Engineer: The surface this nanobody covers belongs to a protein of the SMI1/KNR4 (SUKH-1) family, and it is strongly acidic. A helix carries a cluster of D and E side chains, an exposed F and a nearby W add greasy patches, and a loop with G and C lies to one side. Here are the two starting sequences, numbered by simple count along each chain.

Target: MDFFDKDIFNDFNFQEEQNTESQICRAELDLGIKFPEELRKILLLYNGGSGEIGDYYLDLWSLEDIVDFYQENMEVEENNLVPFASDGCGMAFALKKGSSEIRIIPMDSLEYKYSKECSNNFNKFIHDMYSGDLLEY

Starting nanobody: QVQLVESGGGLVQPGGSLRLSCAASGSVGKILRMGWYRQAPGEQRESVASMNQRGQAYYADSVKGRFTISRDNAKNTVALQMNSLKPEDTAVYYCHAKLVRDTGLPEYWGQGTQVTVSS

Computed backbone of the complex, before any changes:
Amino acid sequence: MDFFDKDIFNDFNFQEEQNTESQICRAELDLGIKFPEELRKILLLYNGGSGEIGDYYLDLWSLEDIVDFYQENMEVEENNLVPFASDGCGMAFALKKGSSEIRIIPMDSLEYKYSKECSNNFNKFIHDMYSGDLLEY
Amino acid sequence: QVQLVESGGGLVQPGGSLRLSCAASGSVGKILRMGWYRQAPGEQRESVASMNQRGQAYYADSVKGRFTISRDNAKNTVALQMNSLKPEDTAVYYCHAKLVRDTGLPEYWGQGTQVTVSS
Repeated sequence: MDFFDKDIFNDFNFQEEQNTESQICRAELDLGIKFPEELRKILLLYNGGSGEIGDYYLDLWSLEDIVDFYQENMEVEENNLVPFASDGCGMAFALKKGSSEIRIIPMDSLEYKYSKECSNNFNKFIHDMYSGDLLEY
Repeated sequence: QVQLVESGGGLVQPGGSLRLSCAASGSVGKILRMGWYRQAPGEQRESVASMNQRGQAYYADSVKGRFTISRDNAKNTVALQMNSLKPEDTAVYYCHAKLVRDTGLPEYWGQGTQVTVSS
């Protein structure tokens, strides 16, 4: 992963399962988004994973889980969020359509009004987790 | 607590058919996806078929056209109709469910049911 320092993922266990470019393109169409380049590369190589990044636990969902969760829980038009991960403690992390920002949202409500911006983009999101600087409110 | 219970395995001749069933019980809540994996002796567990709540089905290439998955969302059940069975389909078949919880997307497994296709 050329986008990130090797040490960032030292305590993170990647899923050793790959997706094809065609699978990712189909998911992007179904979701109505383009994945951030860094997340797209992770999904091509590893199809998610889980573990610690700095002080935070991250459960990065598989491509199939991202699509299935979105279609079942998020496709209502008032919610332009695409959850792609969780903290294991009741919060999901989501992409916002038409923006690079990453938002945090409670898994038990999943409405945009309960979400908050937690980072400006996916690269910064990962680095802020590692450094302990993630914006949460 | 969630429990997955499989049924319908057994011994069948090549070219025969079997139907597997699985029911989820307990505090199930919302089920994102249900499906079937299999494991033959000495091999890794592999995905066979799955179905999400919208009824979209996924099949392994080795079973496509021979196996059909169906799901009853009201009963939290999934079934696998296996036609044109081959000796290489011999395995323990495991029911699998991916759920949605406040804490994430946990998965659950059944205890497995043996399918044996003997020539």

Analyst: Everything here, structures and binding effects alike, is computed, not measured. In the starting model, the binder's K30 hydrogen-bonds to the target's N73. R33 forms salt bridges with the target's E64, D65 and D68, and K98 forms one with D65. The binder's L32, V100 and L105 rest against the target's F69, and L105 also meets W61. N52 and R54 extend the contact along the helix.

Engineer: Trial 1 is G104R, in CDR3. What happens when G becomes a long, charged side chain?

Analyst: The predicted effect is strongly negative, so the start remains the running best. G104 lies lightly against the target's S86 and M107, and with R104 the model finds no reliable placement. Probably there is little room here for a large side chain.

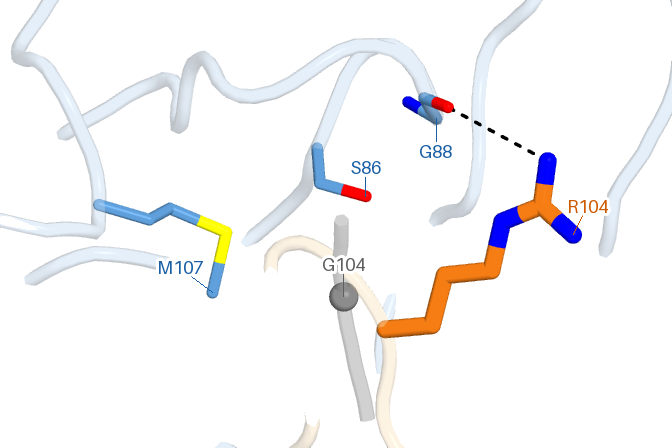
Close-up of G104R with the target's S86, G88 and M107; the old side chain is gray, the new one orange and the target's residues blue. These views use one predicted model apiece and draw its polar contacts as dashes; a bond that most other predictions lack is treated as absent in the text.

Engineer: Trial 2 is K98R, also in CDR3. Both side chains are positive, so does the swap matter?

Analyst: It does: predicted affinity increases, and K98R is carried forward in the new running best. K98 has a salt bridge with the target's D65; R98 keeps it and adds one with D59. R's broader charged group plausibly serves two acids at once. T103 also gains backbone hydrogen bonds with the target's C89 and G90, although R54 loses its salt bridge with E75 and V100 its contact with F69.

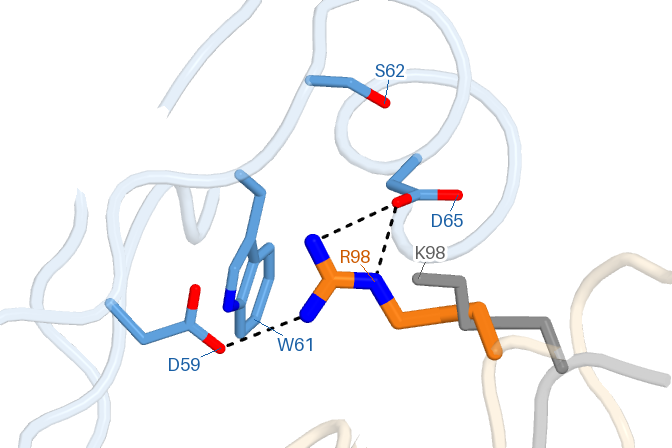
Close-up of K98R with the target's D59, W61, S62 and D65.

Engineer: Trial 3 returns to position 104 with G104F. Does an uncharged aromatic ring fare differently from R?

Analyst: No, predicted affinity is much lower, and the running best stands. F104 touches the target's M107 only lightly and no longer reaches S86. T103 loses its backbone bond with C89, while D102 gains one with D108. Bulk is the likely problem, since F brings no charge.

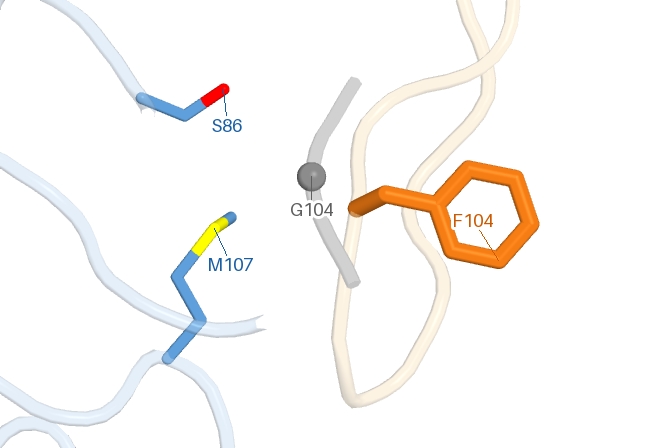
Close-up of G104F with the target's S86 and M107.

Engineer: Trial 4 pairs K30N in CDR1 with R98I in CDR3. Can the interface spare those two positive charges?

Analyst: Apparently not both: the predicted effect is strongly negative, and neither edit is kept. K30 gives a hydrogen bond to the target's N73, and R98 gives salt bridges with D59 and D65. The modelled variant has no dependable pose, so its new contacts can't be read. I98 cannot pair with acids, which may weigh heavily, but the trial doesn't separate the edits.

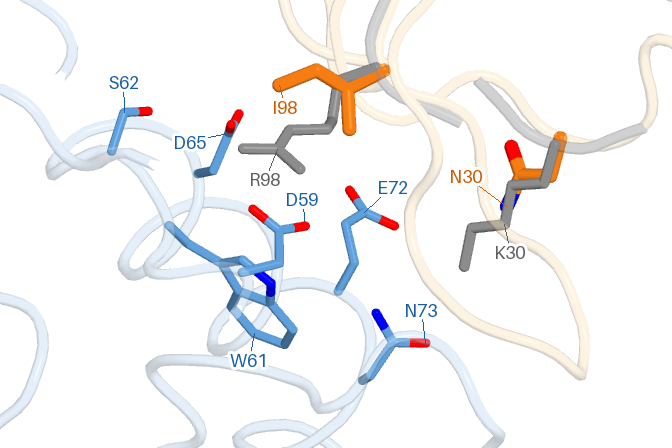
Close-up of K30N and R98I, laid onto the earlier design's pose, with the target's D59, W61, S62, D65, E72 and N73.

Engineer: Trial 5 stays in CDR1 with K30F and L32I. One is a drastic change, the other a mild one. How do they do together?

Analyst: Predicted affinity decreases sharply, and the running best is unchanged. K30 bonds to the target's N73, while L32 lies against D65, D68 and F69. No trustworthy pose emerges for the pair. F30 gives up a positive charge beside an acidic surface, a plausible cost, but L32I could contribute too.

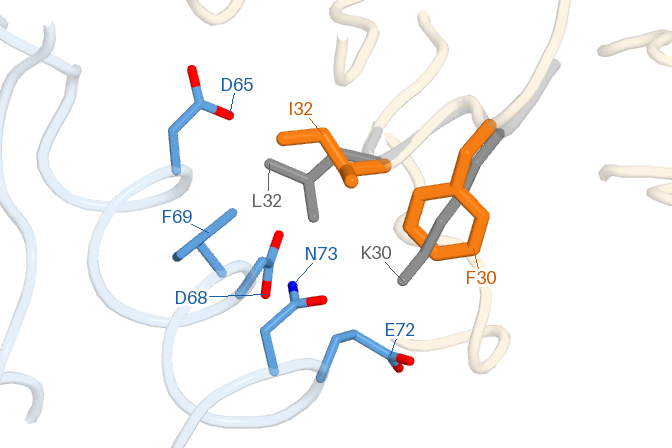
Close-up of K30F and L32I, laid onto the earlier design's pose, with the target's D65, D68, F69, E72 and N73.

Engineer: Trial 6 is G104T. This side chain is much smaller than R or F. Is it small enough?

Analyst: Not by this prediction: the effect is strongly negative, and G104 stays. The light contacts with the target's S86 and M107 are replaced by a pose too uncertain to interpret. With R, F and T all predicted to do badly, the inference is that even a modest side chain is too much here.

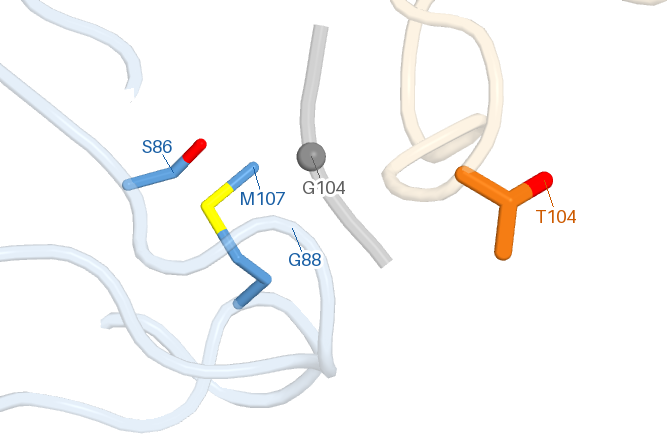
Close-up of G104T, laid onto the earlier design's pose, with the target's S86, G88 and M107.

Engineer: Trial 7 combines K30R and R33F, both in CDR1. Position 30 keeps its charge and position 33 loses it. What follows?

Analyst: A large drop in predicted affinity, so the running best holds. R33 makes salt bridges with the target's D65 and D68, and its side chain hydrogen-bonds to the backbone of E64. F33 can do neither, a likely cause of the loss of a credible pose. K30R changes at the same time, so the blame isn't proven.

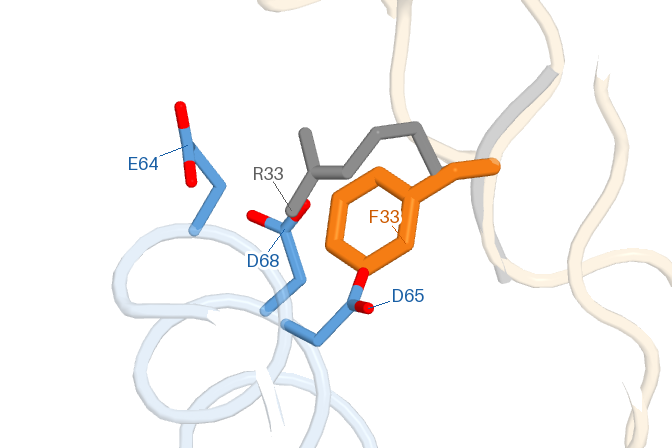
Close-up of R33F from the trial that also carries K30R, laid onto the earlier design's pose, with the target's E64, D65 and D68.

Engineer: Trial 8 is D102E with L105G, both in CDR3. The first keeps its charge; the second removes a whole side chain. What is predicted?

Analyst: Much lower affinity, and neither edit is adopted. D102 sits near the target's G90, M107 and D108, while L105 covers W61 and F69. G105 has no side chain to cover those aromatics, which may explain why the model can't place the variant with confidence. D102E remains a possible contributor.

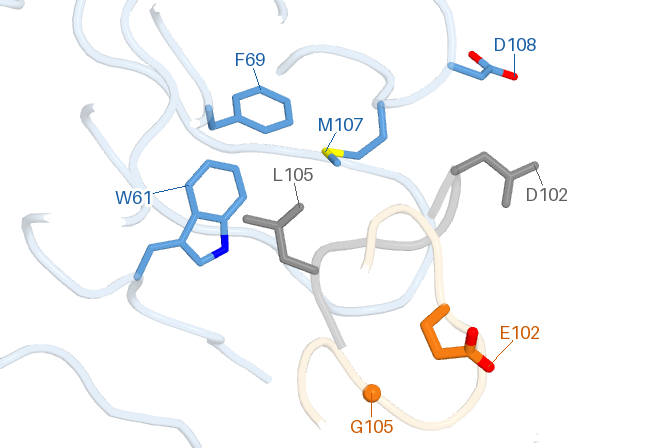
Close-up of D102E and L105G, laid onto the earlier design's pose, with the target's W61, F69, M107 and D108.

Engineer: Trial 9 repeats L105G, now with R54E in CDR2. Does the different partner change the result?

Analyst: It doesn't: the predicted effect is again strongly negative, and the running best remains. R54 lies against the target's Q71 and bonds to its backbone, with E72 and E75 nearby. E54 would put a negative charge among acids, and G105 again gives up the greasy contact. Either could be responsible, and there is no secure pose to help decide.

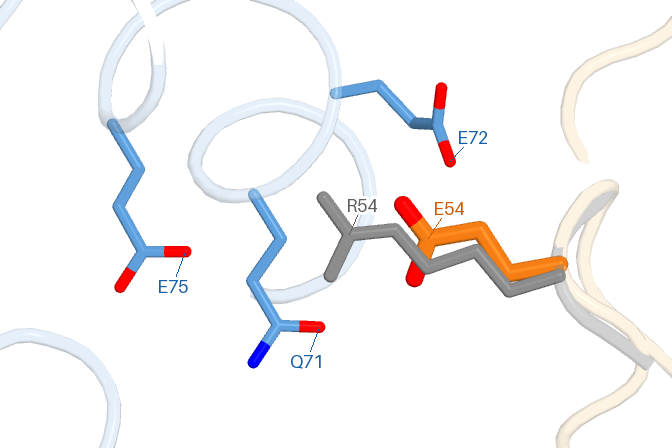
Close-up of R54E from the trial that also carries L105G, laid onto the earlier design's pose, with the target's Q71, E72 and E75.

Engineer: Trial 10 pairs Y58T in CDR2 with L99I in CDR3. Y58 touches the target's E64 and bonds to D68. Is T a fair exchange?

Analyst: Predicted affinity is higher, so both edits enter the new running best. T58 gives up the bond to D68 but makes one to E64 and still rests against it. A smaller polar side chain may suit this spot. Neither L99 nor I99 holds a steady target contact. Elsewhere V100 regains F69, L32 reaches E72, and L105 trades F69 for D65. The gain belongs to the pair, as neither edit is tested alone.

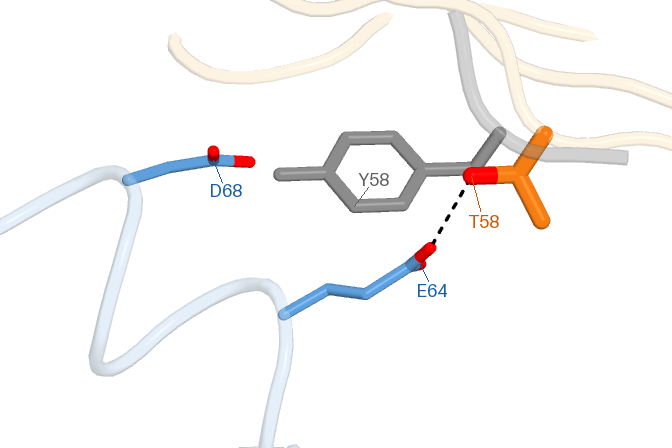
Close-up of Y58T from the trial that also carries L99I, with the target's E64 and D68.

Engineer: Trial 11 is Q53R in CDR2 with E107S in CDR3. Does another positive charge near the target's E72 help?

Analyst: Predicted affinity is essentially unchanged, so the running best stays. Q53 only grazes E72, whereas R53 lies against it and forms a salt bridge. R54 already pairs with E72, so the extra charge may be redundant. Position 107 has no steady target contact before or after.

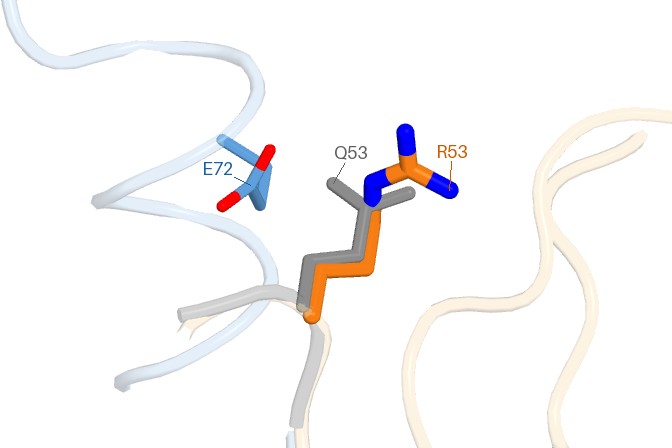
Close-up of Q53R from the trial that also carries E107S, with the target's E72.

Engineer: Trial 12 is Q53R alone. Was E107S hiding a benefit?

Analyst: There is no sign of one: the predicted effect is again about neutral, and Q53 is retained. R53 makes the same salt bridge with the target's E72, and K30 now forms one with it too. The redundancy inference still fits, with several positive side chains sharing one acid.

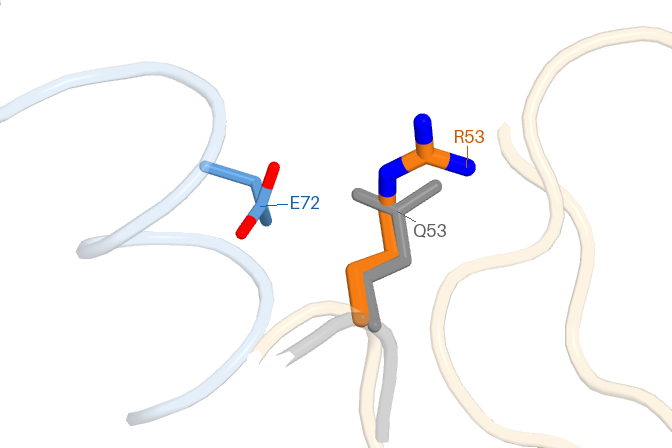
Close-up of Q53R alone, with the target's E72.

Engineer: Trial 13 is R33E, a single edit that reverses the charge in CDR1. How does it fare?

Analyst: The predicted effect is strongly negative, and R33 stays. R33 lies against the target's E64 and has a salt bridge with D68. E33 sits close to E64, D65 and D68, all of the same charge. Repulsion is the natural inference, and no second edit clouds this one.

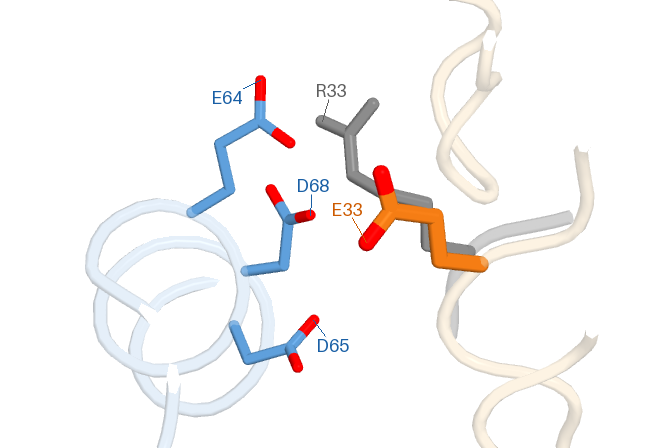
Close-up of R33E with the target's E64, D65 and D68.

Engineer: Trial 14 joins N52E in CDR2 to G104D in CDR3. Does either position welcome an acid?

Analyst: Together they bring a large decrease in predicted affinity, so the running best stands. N52 hydrogen-bonds to the target's D68, where E52 would add like charge. D104 puts a side chain where G has none. Both are plausible faults, but the pose is unreliable and the trial can't divide the blame.

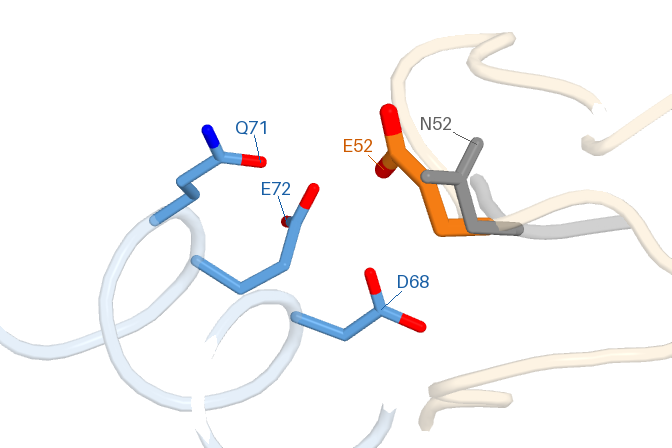
Close-up of N52E from the trial that also carries G104D, with the target's D68, Q71 and E72.

Engineer: Trial 15 is R54N, alone in CDR2. R54 bonds to the target's Q71 and pairs with E72 and E75. Is losing all that costly?

Analyst: Surprisingly, no: predicted affinity stays about the same, and R54 is kept. N54 only brushes E72, and L32 loses its contact with E72 as well. The contact list doesn't explain why so many losses leave the prediction level.

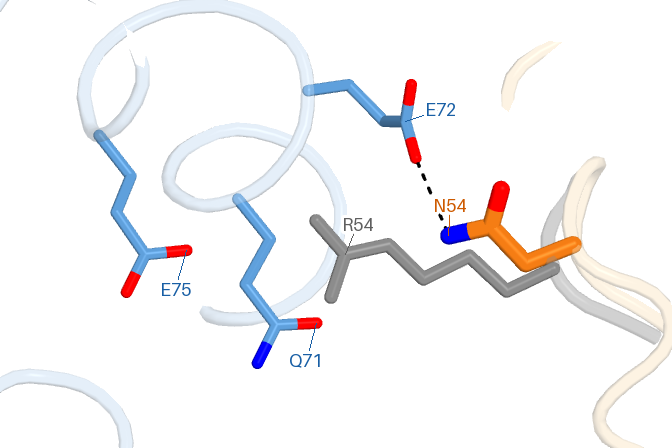
Close-up of R54N with the target's Q71, E72 and E75.

Engineer: Trial 16 puts two acids into CDR3, R101E and P106E. Does the acidic target object?

Analyst: Hardly: the predicted effect is close to nil, and the running best remains. Position 101 stays lightly against the target's M107, and 106 has no steady contact. Elsewhere, R33 gains a salt bridge with D65 and L105 a contact with F69, while R54 loses its salt bridge with E72 and T58 its bond to E64. These shifts may roughly cancel.

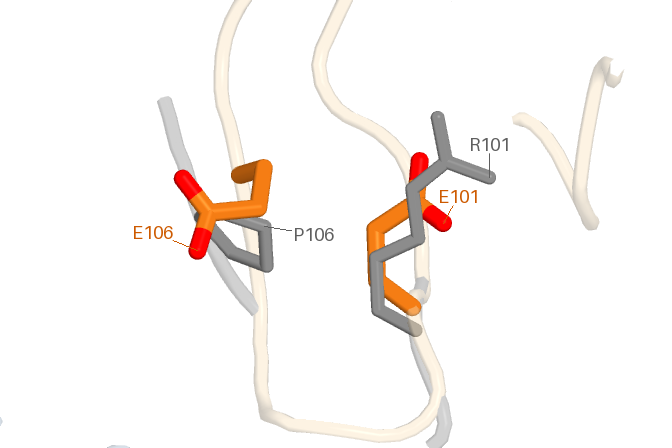
Close-up of R101E and P106E, with no target residue close enough to be drawn.

Engineer: Trial 17 is K30S with R33K, both in CDR1. Is K an adequate stand-in for R at 33?

Analyst: Not in this pairing: predicted affinity is much lower, and neither edit is carried forward. K33 merely skims the target's E72, losing the contact with E64 and the salt bridge with D68. S30 touches nothing steadily, so the bond to N73 goes too. Positive charge at 33 may not suffice without R's reach, though K30S shares the suspicion.

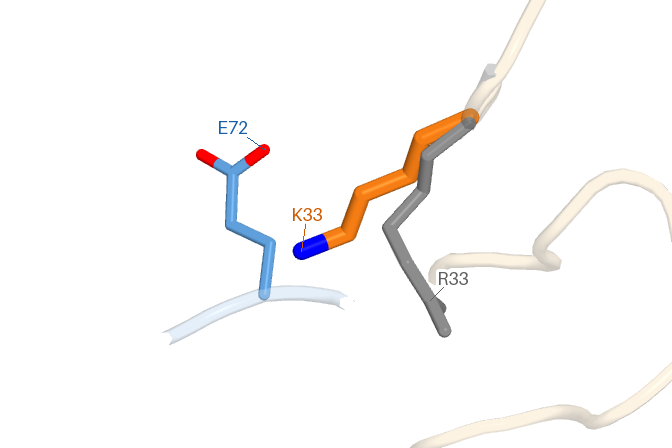
Close-up of R33K from the trial that also carries K30S, with the old binder laid onto the new pose and the target's E72 drawn.

Engineer: Trial 18 is R33Y in CDR1 with T58K in CDR2. The positive charge moves from one position to the other. Does that work?

Analyst: The prediction says no, by a wide margin, and the running best is untouched. R33 holds the target's E64 and D68, and T58 bonds to E64. No firm pose replaces those contacts. Y33 cannot form R's salt bridges, a likely weakness, but T58K may also do harm.

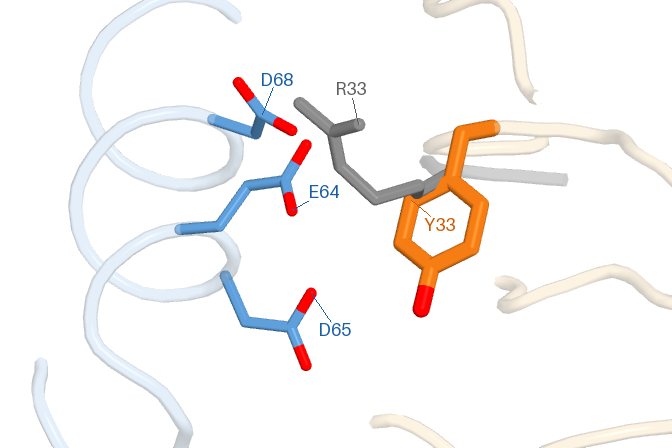
Close-up of R33Y from the trial that also carries T58K, with the target's E64, D65 and D68.

Engineer: Which design stands at the end, then?

Analyst: The one from trial 10, which carries K98R, Y58T and L99I and has higher predicted affinity than the start.

Final design: QVQLVESGGGLVQPGGSLRLSCAASGSVGKILRMGWYRQAPGEQRESVASMNQRGQATYADSVKGRFTISRDNAKNTVALQMNSLKPEDTAVYYCHARIVRDTGLPEYWGQGTQVTVSS

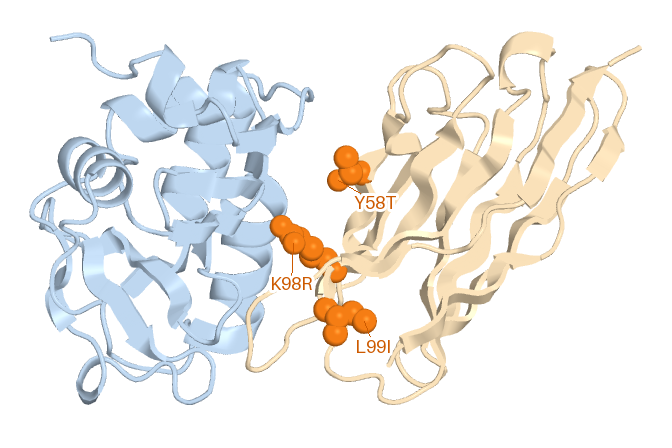
The whole final complex, with the target pale blue, the binder pale orange and the side chains that differ from the start shown as orange spheres.

Engineer: What does this target want from a binder?

Analyst: The predictions favor positive charge placed precisely against the acidic helix. R at 33 is the clearest case: E alone is predicted to be very damaging, and F, K and Y all fail in pairs. At 98, R is favored over K, matching the target's D59 and D65, and I fares badly alongside K30N.

Position 104 should stay G. R, F and T each fail alone, and D fails in a pair. At 105, a greasy side chain such as L suits the target's W61; G fails there twice, though always with a partner edit. K30, L32 and N52 look worth keeping for their contacts, but no trial isolates them. T at 58 is favored only as part of its pair with I99.

More contacts don't guarantee a gain. Q53R adds a salt bridge and R54N removes several, yet neither moves the prediction much. Positions 101, 106 and 107 also tolerate the edits tried. What the predictions warn against most clearly is an acid at 33 and any side chain at 104.